# Fitting a nanobody to a HigA antidote protein

A surface that mixes charged and oily groups poses a difficult chemical problem. A binder gains by covering the hydrocarbon, but any carboxylate it takes out of water needs a new polar partner. The site considered here, where glutamates lie among nonpolar residues on a largely helical surface, belongs to a HigA family addiction module antidote protein from unclassified Candidatus Rokubacteria.

Target sequence: MKPRHPIHPGEILLEEFLRPAGLHQRQLAAKLGWTAAKLNELVKGKRGVTADSALDLAKALGTSPELWMNLQMMWDLRRAEIRRKAS

Starting nanobody: QVQLVESGGGLVQAGDSLRLSCAASGRTSSPYAMGWFRQALGKEREFVAVISAGGYFIYYTDSVKGRFTISRDNAKNTVYLQMNSLKPEDTAVYYCARSRQTFIPNGSPRDEYDYWGQGTQVTVSS

Computed backbone of the complex, before any changes:
Amino acid sequence: MKPRHPIHPGEILLEEFLRPAGLHQRQLAAKLGWTAAKLNELVKGKRGVTADSALDLAKALGTSPELWMNLQMMWDLRRAEIRRKAS
Amino acid sequence: QVQLVESGGGLVQAGDSLRLSCAASGRTSSPYAMGWFRQALGKEREFVAVISAGGYFIYYTDSVKGRFTISRDNAKNTVYLQMNSLKPEDTAVYYCARSRQTFIPNGSPRDEYDYWGQGTQVTVSS
């Protein structure tokens, strides 16, 4: 299966968890023990998900940590494919 | 307080297409994961498809992969099931259901859904 475009984990966080629940970033950041800046950078696609961040997200949102790590892996792989085609 | 109304069912011939709609109404503006189930005469209700609140996660039962497409329009609070290449085995009452959650990984046990429509009959003649 070929995705139509790469999807950053931050887009999933925003569109599947924050927007549907009406949850503000500041509220989630407090629950995660993160600065507002760290969470905002993730949501905007400027920061990736590390294993530590995946564990924090899983606990706060009731997901598996593998969900976040797989999203990050797919993002990284797709970006690398795009870079290699442009070379 | 939440009502789900299916429409678009009918009698068709094998190979035809149908598009089912599920309109949600009531006191919710927040999207939830939404599913389609079906129940053939004398059988248990079975999972067909599910779409997450944001639409990024979609799962199908194996027998409909490649033929059915679930989609949603959150502005209209409506979920669709496009059914192509219909077979007599697809004959069933089709139910729309709303999950208690915004996201359901890897399919959808029936007990994850808290609201159900009344169903729409799809009959596929050979």

All structures and outcomes described here were predicted by a model, and none was checked by experiment. Numbering is sequential along each chain. Every substitution was made in the nanobody, within its binding loops CDR1, CDR2 and CDR3. Each step was compared with the working design, the best obtained up to then, which was initially the starting nanobody.

## Step 1: P31Y, Y56V

The first substitutions were P to Y at position 31 and Y to V at position 56. P31, in CDR1, rested on target P20. Y56, in CDR2, lay against target I7, E11, I12, E15 and E16, hydrogen bonding to E11 and, through its backbone, to E16.

The pair was predicted to be severely damaging and was dropped. No reliable complex emerged. Valine probably could not cover the same surface, although added bulk at 31 may also have interfered.

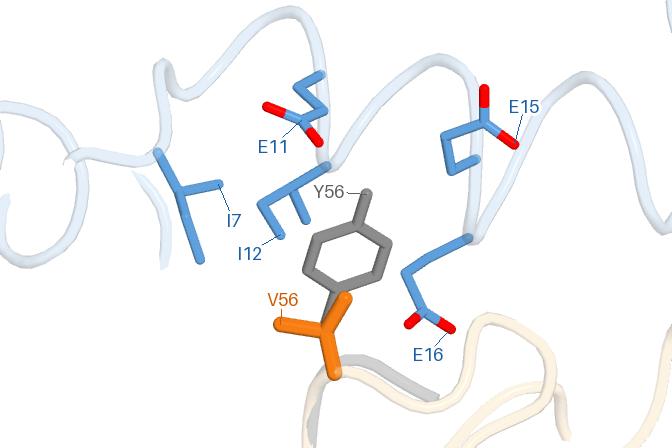
Y to V at position 56, overlaid on the earlier pose near target I7, E11, I12, E15 and E16, with the old side chain gray, the new orange and the target blue. In every panel, a dashed line is a polar contact in that particular model; only those that persist from model to model count as bonds in the text.

## Step 2: S52E, Y56F, F57H

CDR2 received S to E at position 52, Y to F at position 56 and F to H at position 57. S52 hydrogen bonded to target E16, Y56 to E11, and F57 touched I12, E16 and L67.

This variant, predicted to be very damaging, was discarded. Its placement was uncertain. Plausible causes included repulsion between binder E52 and target E16, the missing tyrosine hydroxyl and a more polar ring at 57.

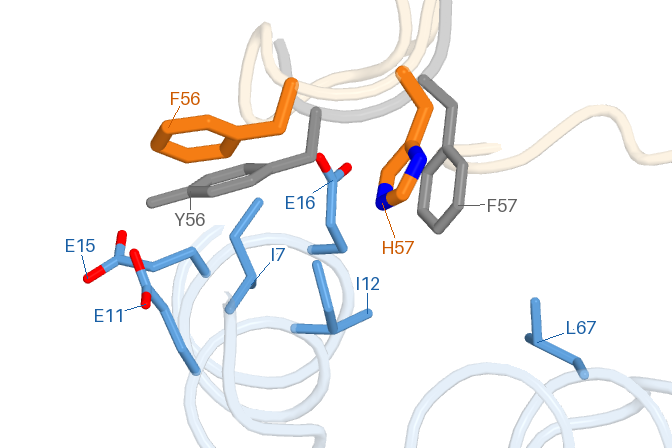
Y to F at position 56 and F to H at position 57, overlaid on the earlier pose near target I12, E16 and L67.

## Step 3: G54H, Y56F

G to H at position 54 accompanied Y to F at position 56. The G54 backbone bonded to target E16, while Y56 reached E11.

The prediction was that these were damaging, and neither was kept. No trustworthy pose was found. Histidine may have strained the turn, or phenylalanine may have left E11 without a partner.

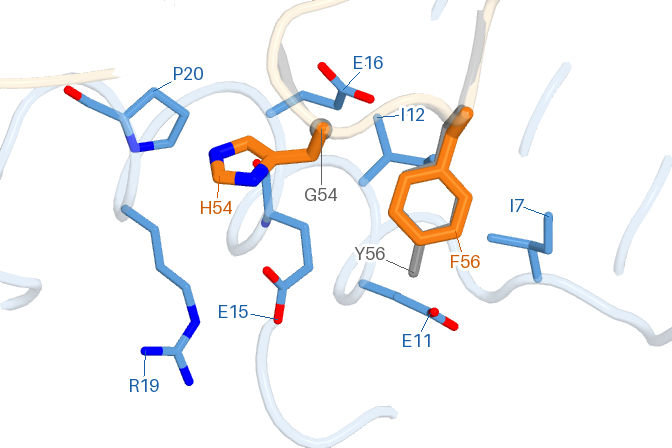
Y to F at position 56 and G to H at position 54, overlaid on the earlier pose near target E11, E15 and E16.

## Step 4: P105E

P to E at position 105 replaced a CDR3 residue with no consistent target contact.

The substitution was predicted to be advantageous and entered the working design. E105 lay against target T63 and S64 and hydrogen bonded to both the backbone and side chain of S64. A carboxylate accepts bonds from amides and hydroxyls, so it probably gave CDR3 an extra anchor on this target loop.

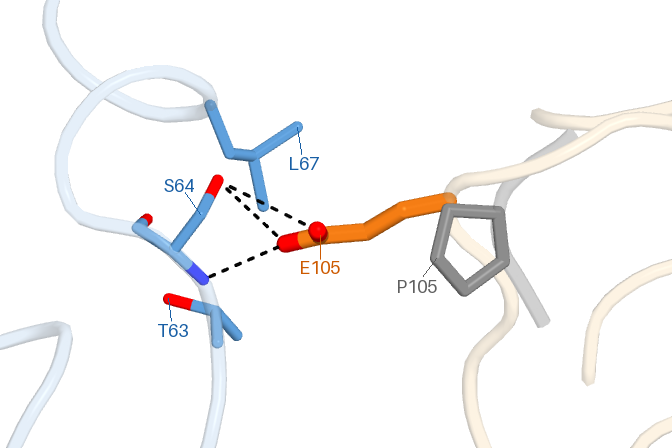
P to E at position 105, beside target T63, S64 and L67.

## Step 5: G54K, T102H, E105M

This step combined G to K at position 54, T to H at position 102 and E to M at position 105. G54 bonded to target E16, T102 in CDR3 now only grazed it, and E105 held S64.

Predicted to be damaging, the set was left behind. K54 kept the backbone bond and formed a salt bridge with target E15, H102 touched P20 and A21, and M105 met L67. These gains may not have repaid the lost bonds to S64.

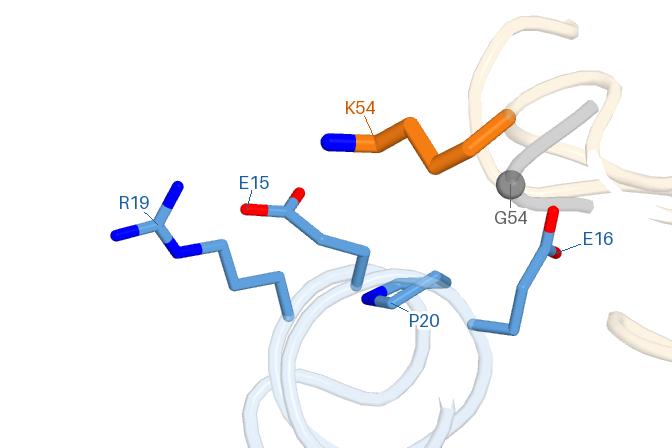
G to K at position 54, beside target E15, E16 and P20.

## Step 6: A53G, S99A

A to G at position 53 was paired with S to A at position 99. A53 rested on target P20, while S99 in CDR3 had no stable contact.

The model predicted a damaging effect, so the working design stood. G53 merely brushed target E16 and A99 made no lasting contact, though binder S30 gained a bond to the P20 backbone. Losing the methyl group against the proline ring was a likely cost.

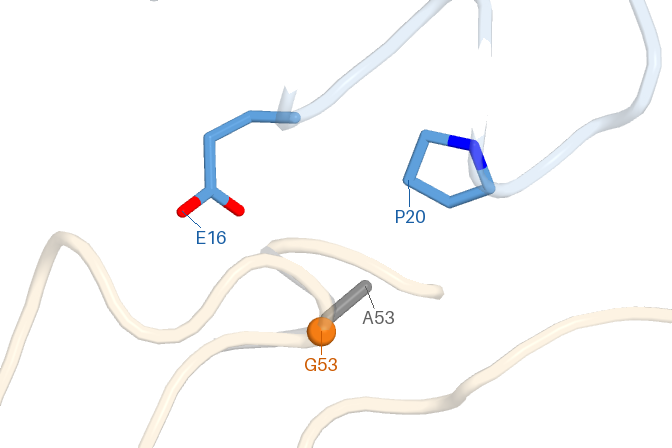
A to G at position 53, near target E16 and P20.

## Step 7: P31S, G54Q, E105P

Each loop changed, with P to S at position 31, G to Q at position 54 and E to P at position 105. The old residues engaged target P20, E16 and the T63–S64 loop, respectively.

Together they were predicted to be highly damaging and were rejected. No dependable pose remained. Proline could not make glutamate's bonds, but the starting nanobody had docked with P105, so the other substitutions probably contributed.

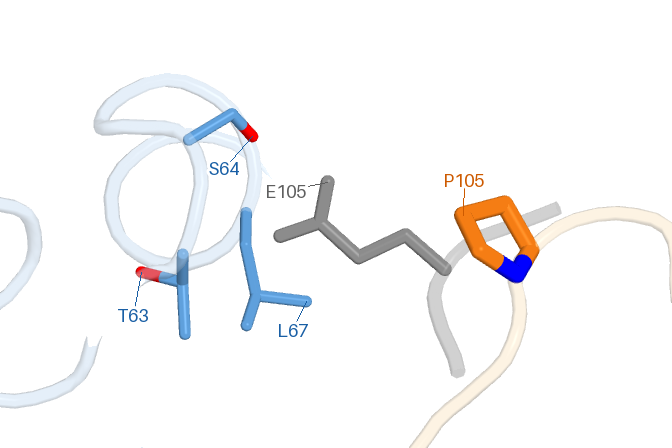
E to P at position 105, overlaid on the earlier pose near target T63, S64 and L67.

## Step 8: S30W, F103V, E105Y

Next came S to W at position 30, F to V at position 103 and E to Y at position 105. S30 skimmed target P20, F103 covered F17 and L67, and E105 bonded to S64.

A strongly damaging result was predicted, and the variant was abandoned. The nanobody shifted, V103 reached only target F17, and neither new aromatic residue found a lasting partner. CDR3 had apparently lost both nonpolar coverage and its polar anchor.

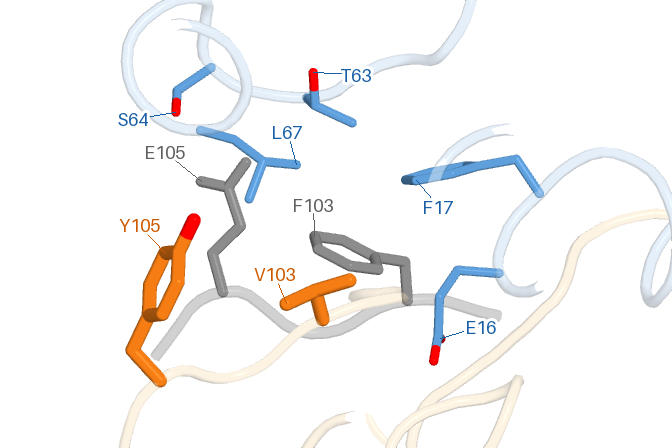
F to V at position 103 and E to Y at position 105, near target F17, S64 and L67.

## Step 9: S29T, S99A, P109G

S to T at position 29, in CDR1, joined S to A at position 99 and P to G at position 109, both in CDR3. None of the old residues consistently touched the target.

The trio was predicted to be advantageous and was carried forward. The new residues also stayed clear, but binder P31 reached target A21 and the A53 backbone bonded to E16, while E105 lost its packing on T63. The benefit may have come indirectly through loop shape.

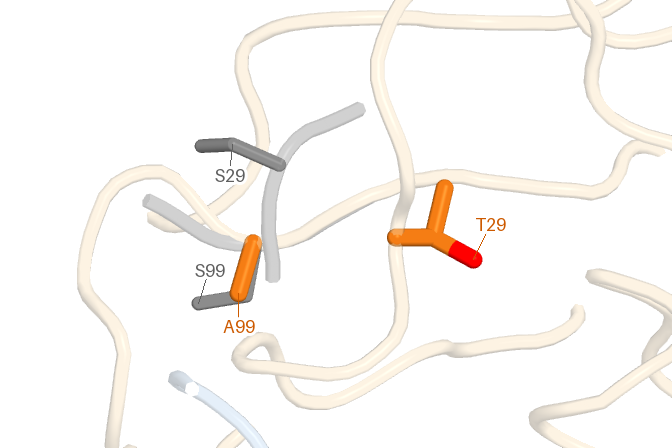
S to T at position 29 and S to A at position 99, with the old binder overlaid on the new pose and no target residue close enough to draw.

## Step 10: P31I

P to I at position 31 altered a residue now touching target P20 and A21.

On its own, this was predicted to be damaging and was not retained. I31 contacted only P20. In this loop context, isoleucine seemed to fit less closely than proline.

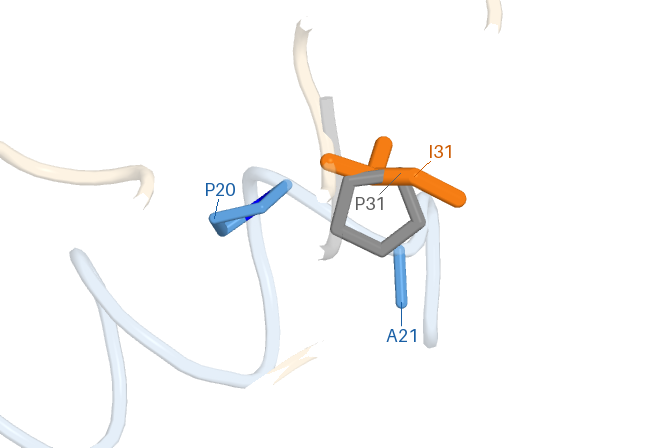
P to I at position 31, beside target P20 and A21.

## Step 11: S30G, P31I, D114N

P to I at position 31 returned with S to G at position 30 and, in CDR3, D to N at position 114. S30 bonded to the target P20 backbone, P31 touched P20 and A21, and D114 had no regular partner.

This combination, predicted to be advantageous, became the working design. I31 lay on target P20 and formed a backbone-to-backbone hydrogen bond with it. G30 just grazed P20, N114 stayed clear, and binder T102 gained a bond to the E16 backbone and contact with P20. Unlike proline, isoleucine has an amide hydrogen to donate, and the neighboring glycine may have let it turn toward the target.

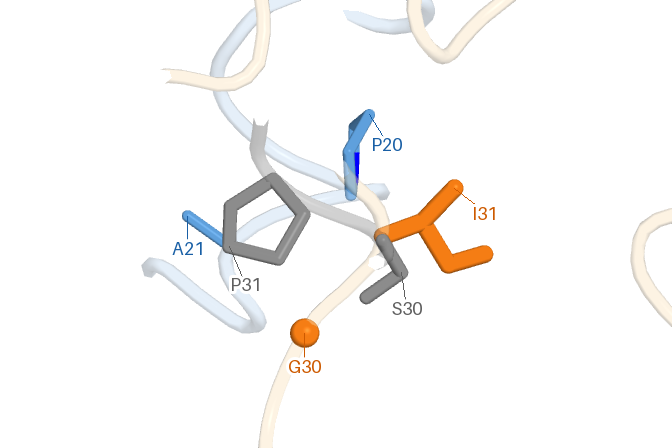
P to I at position 31 and S to G at position 30, beside target P20 and A21.

## Step 12: G30R, S108R

The substitutions were G to R at position 30 and S to R at position 108. G30 scarcely met target P20, and S108 in CDR3 lacked a persistent contact.

Both were kept, as the pair was predicted to be advantageous. R30 settled against target A21 and binder F103 reached T63, although T102 lost its bond to E16. R108 made no steady contact. Extra packing or long-range attraction to the site's glutamates could have helped, but neither arginine was tested alone.

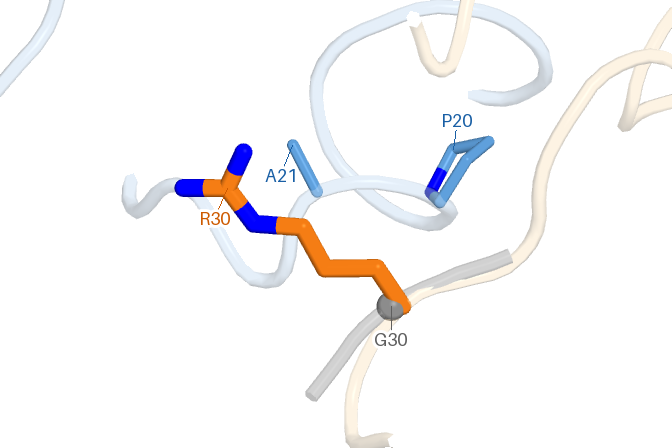
G to R at position 30, beside target P20 and A21.

## Step 13: Y56N, F57I, F103L

Three aromatic residues changed: Y to N at position 56, F to I at position 57 and F to L at position 103. Y56 spanned target I7 to E16, F57 touched I12, E16 and L67, and F103 covered E16, F17, T63 and L67.

The predicted effect was severely damaging, and the working design stayed. In a shifted pose, N56 hardly reached target I7, I57 lost contact and L103 moved to M74. Smaller side chains apparently could not replace the broad rings.

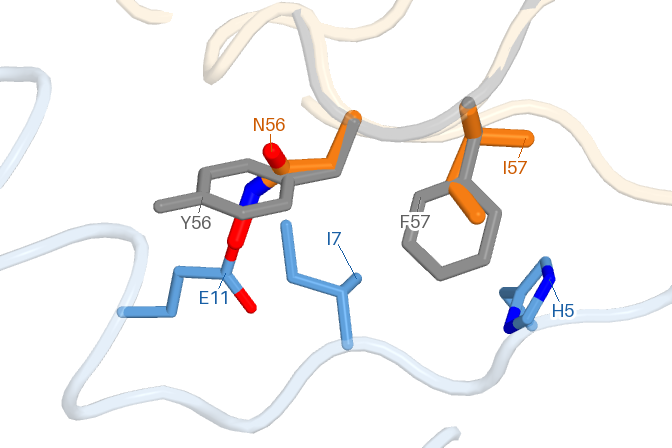
Y to N at position 56 and F to I at position 57, with the old binder overlaid on the new pose near target H5, I7 and E11.

## Step 14: I31L, S52V, T102Y

I to L at position 31 came with S to V at position 52 and T to Y at position 102. I31 held target P20, S52 bonded to E16, and T102 now touched A21.

These were predicted to be very damaging and went no further. The model could not place the nanobody reliably. Valine lacks the hydroxyl that served E16, and tyrosine may have crowded the interface.

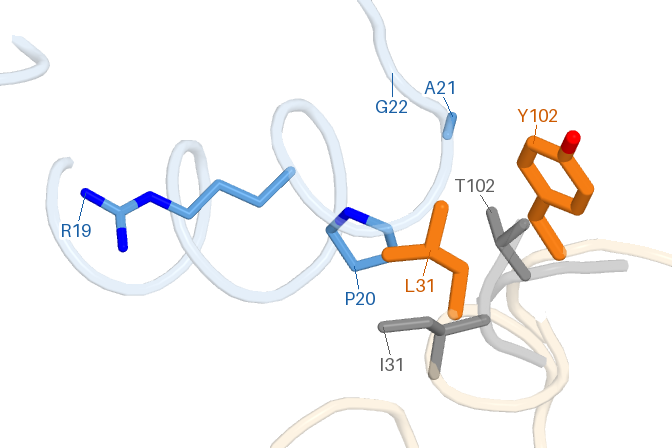
I to L at position 31 and T to Y at position 102, overlaid on the earlier pose near target P20 and A21.

## Step 15: Y56L, T102D

Y to L at position 56 was combined with T to D at position 102. Y56 covered the target's I7 to E16 patch, and T102 touched A21.

The pair was discarded, having been predicted to be highly damaging. The pose moved, L56 contacted only target E16, and D102 met F17. Binder F57 traded E16 and L67 for I7, and I31 lost its backbone bond. Leucine was probably too short, and aspartate may have been unwelcome near the glutamates.

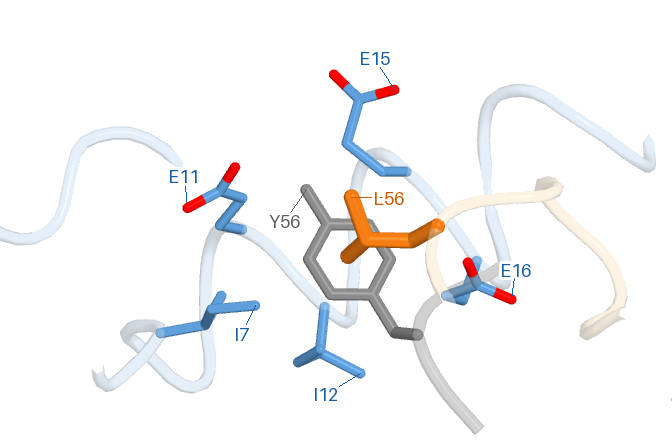
Y to L at position 56, near target I7, E11, I12, E15 and E16.

## Step 16: Y56R

Y to R at position 56 was tested alone, replacing the ring that lay across target I7, E11, I12, E15 and E16.

Arginine was predicted to be damaging and was not adopted. It formed a salt bridge with target E11, touched I12 and E15, and kept the backbone bond to E16. However, packing on I7 and E16 disappeared, and binder F103 left T63. Complementary charge seemed insufficient to replace tyrosine's fit.

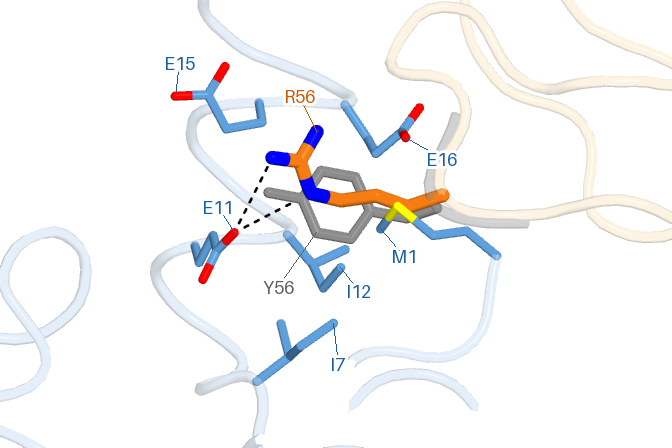
Y to R at position 56, near target I7, E11, I12, E15 and E16.

## Step 17: T29S, I58T, T102P

This variant carried T to S at position 29, I to T at position 58 and T to P at position 102. T29 brushed target P20, I58 in CDR2 had no firm contact, and T102 touched A21.

A strongly damaging prediction ruled it out. None of the new residues held the target. Binder I31 gained A21 but lost its backbone bond, F57 left L67, and F103 left E16. Proline may have distorted CDR3, though the cause was not isolated.

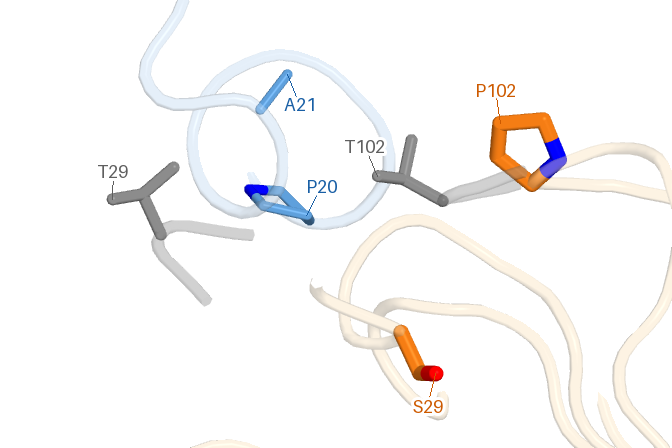
T to P at position 102 and T to S at position 29, near target P20 and A21.

## Step 18: T29Y, Y56V, F103K

T to Y at position 29 joined Y to V at position 56 and F to K at position 103. T29 grazed target P20, Y56 spanned I7 to E16, and F103 covered E16, F17, T63 and L67.

The set was predicted to be severely damaging and was dropped. The nanobody shifted, Y29 and K103 found no stable partners, and V56 retained only target E16. Binder I104 moved onto E16 and L67, but I31 and E105 lost their bonds to the target backbone. Removing two rings probably unseated the loops.

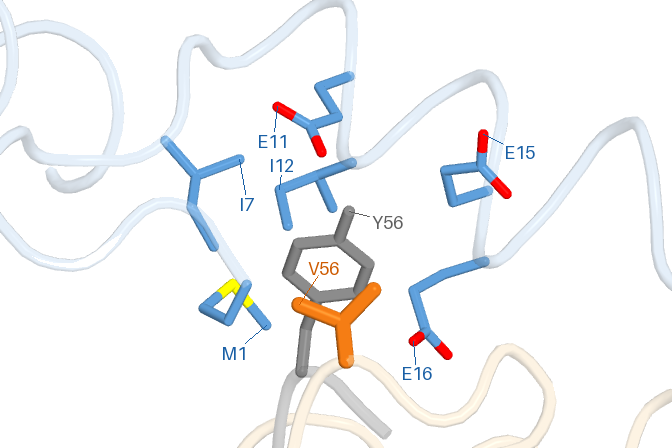
Y to V at position 56, near target I7, E11, I12, E15 and E16.

## What the target asks of a binder

The best design came from step 12 and accumulated the substitutions of steps 4, 9, 11 and 12. It was predicted to be far better than the start, with a confidently modelled interface.

Final nanobody: QVQLVESGGGLVQAGDSLRLSCAASGRTTRIYAMGWFRQALGKEREFVAVISAGGYFIYYTDSVKGRFTISRDNAKNTVYLQMNSLKPEDTAVYYCARARQTFIENGRGRDEYNYWGQGTQVTVSS

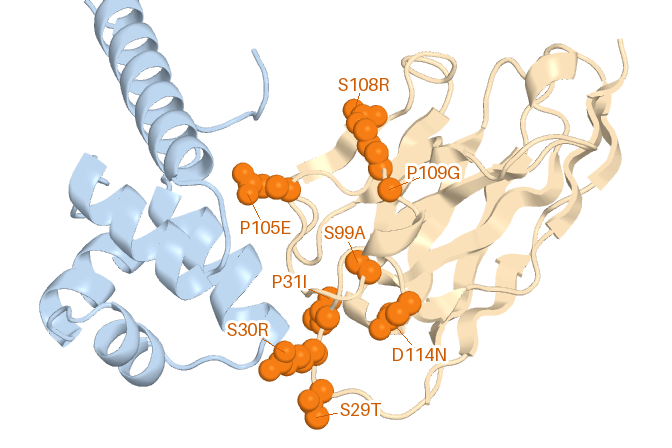
The final complex, with the target pale blue, the binder pale orange and side chains that differ from the start as orange spheres.

The predictions favored a compact CDR2 turn around target E16, with a hydroxyl at binder position 52 and small residues at 53 to 55 offering backbone hydrogen bonds. Beside it, they favored tyrosine at 56, whose ring covered I7 and I12 while its hydroxyl could reach E11. Phenylalanines at 57 and 103 covered nonpolar surface around I12, F17 and L67, though their replacements were tested only in combinations.

At the edges, the model preferred glutamate at 105 to bond with target S64, and modest bulk at 102. Near target P20 and A21 it favored R30 with I31, although isoleucine appeared useful only once its neighbor had changed.

The predictions argued against shrinking the aromatic residues, crowding the CDR2 turn, or giving up close packing and established hydrogen bonds for a salt bridge.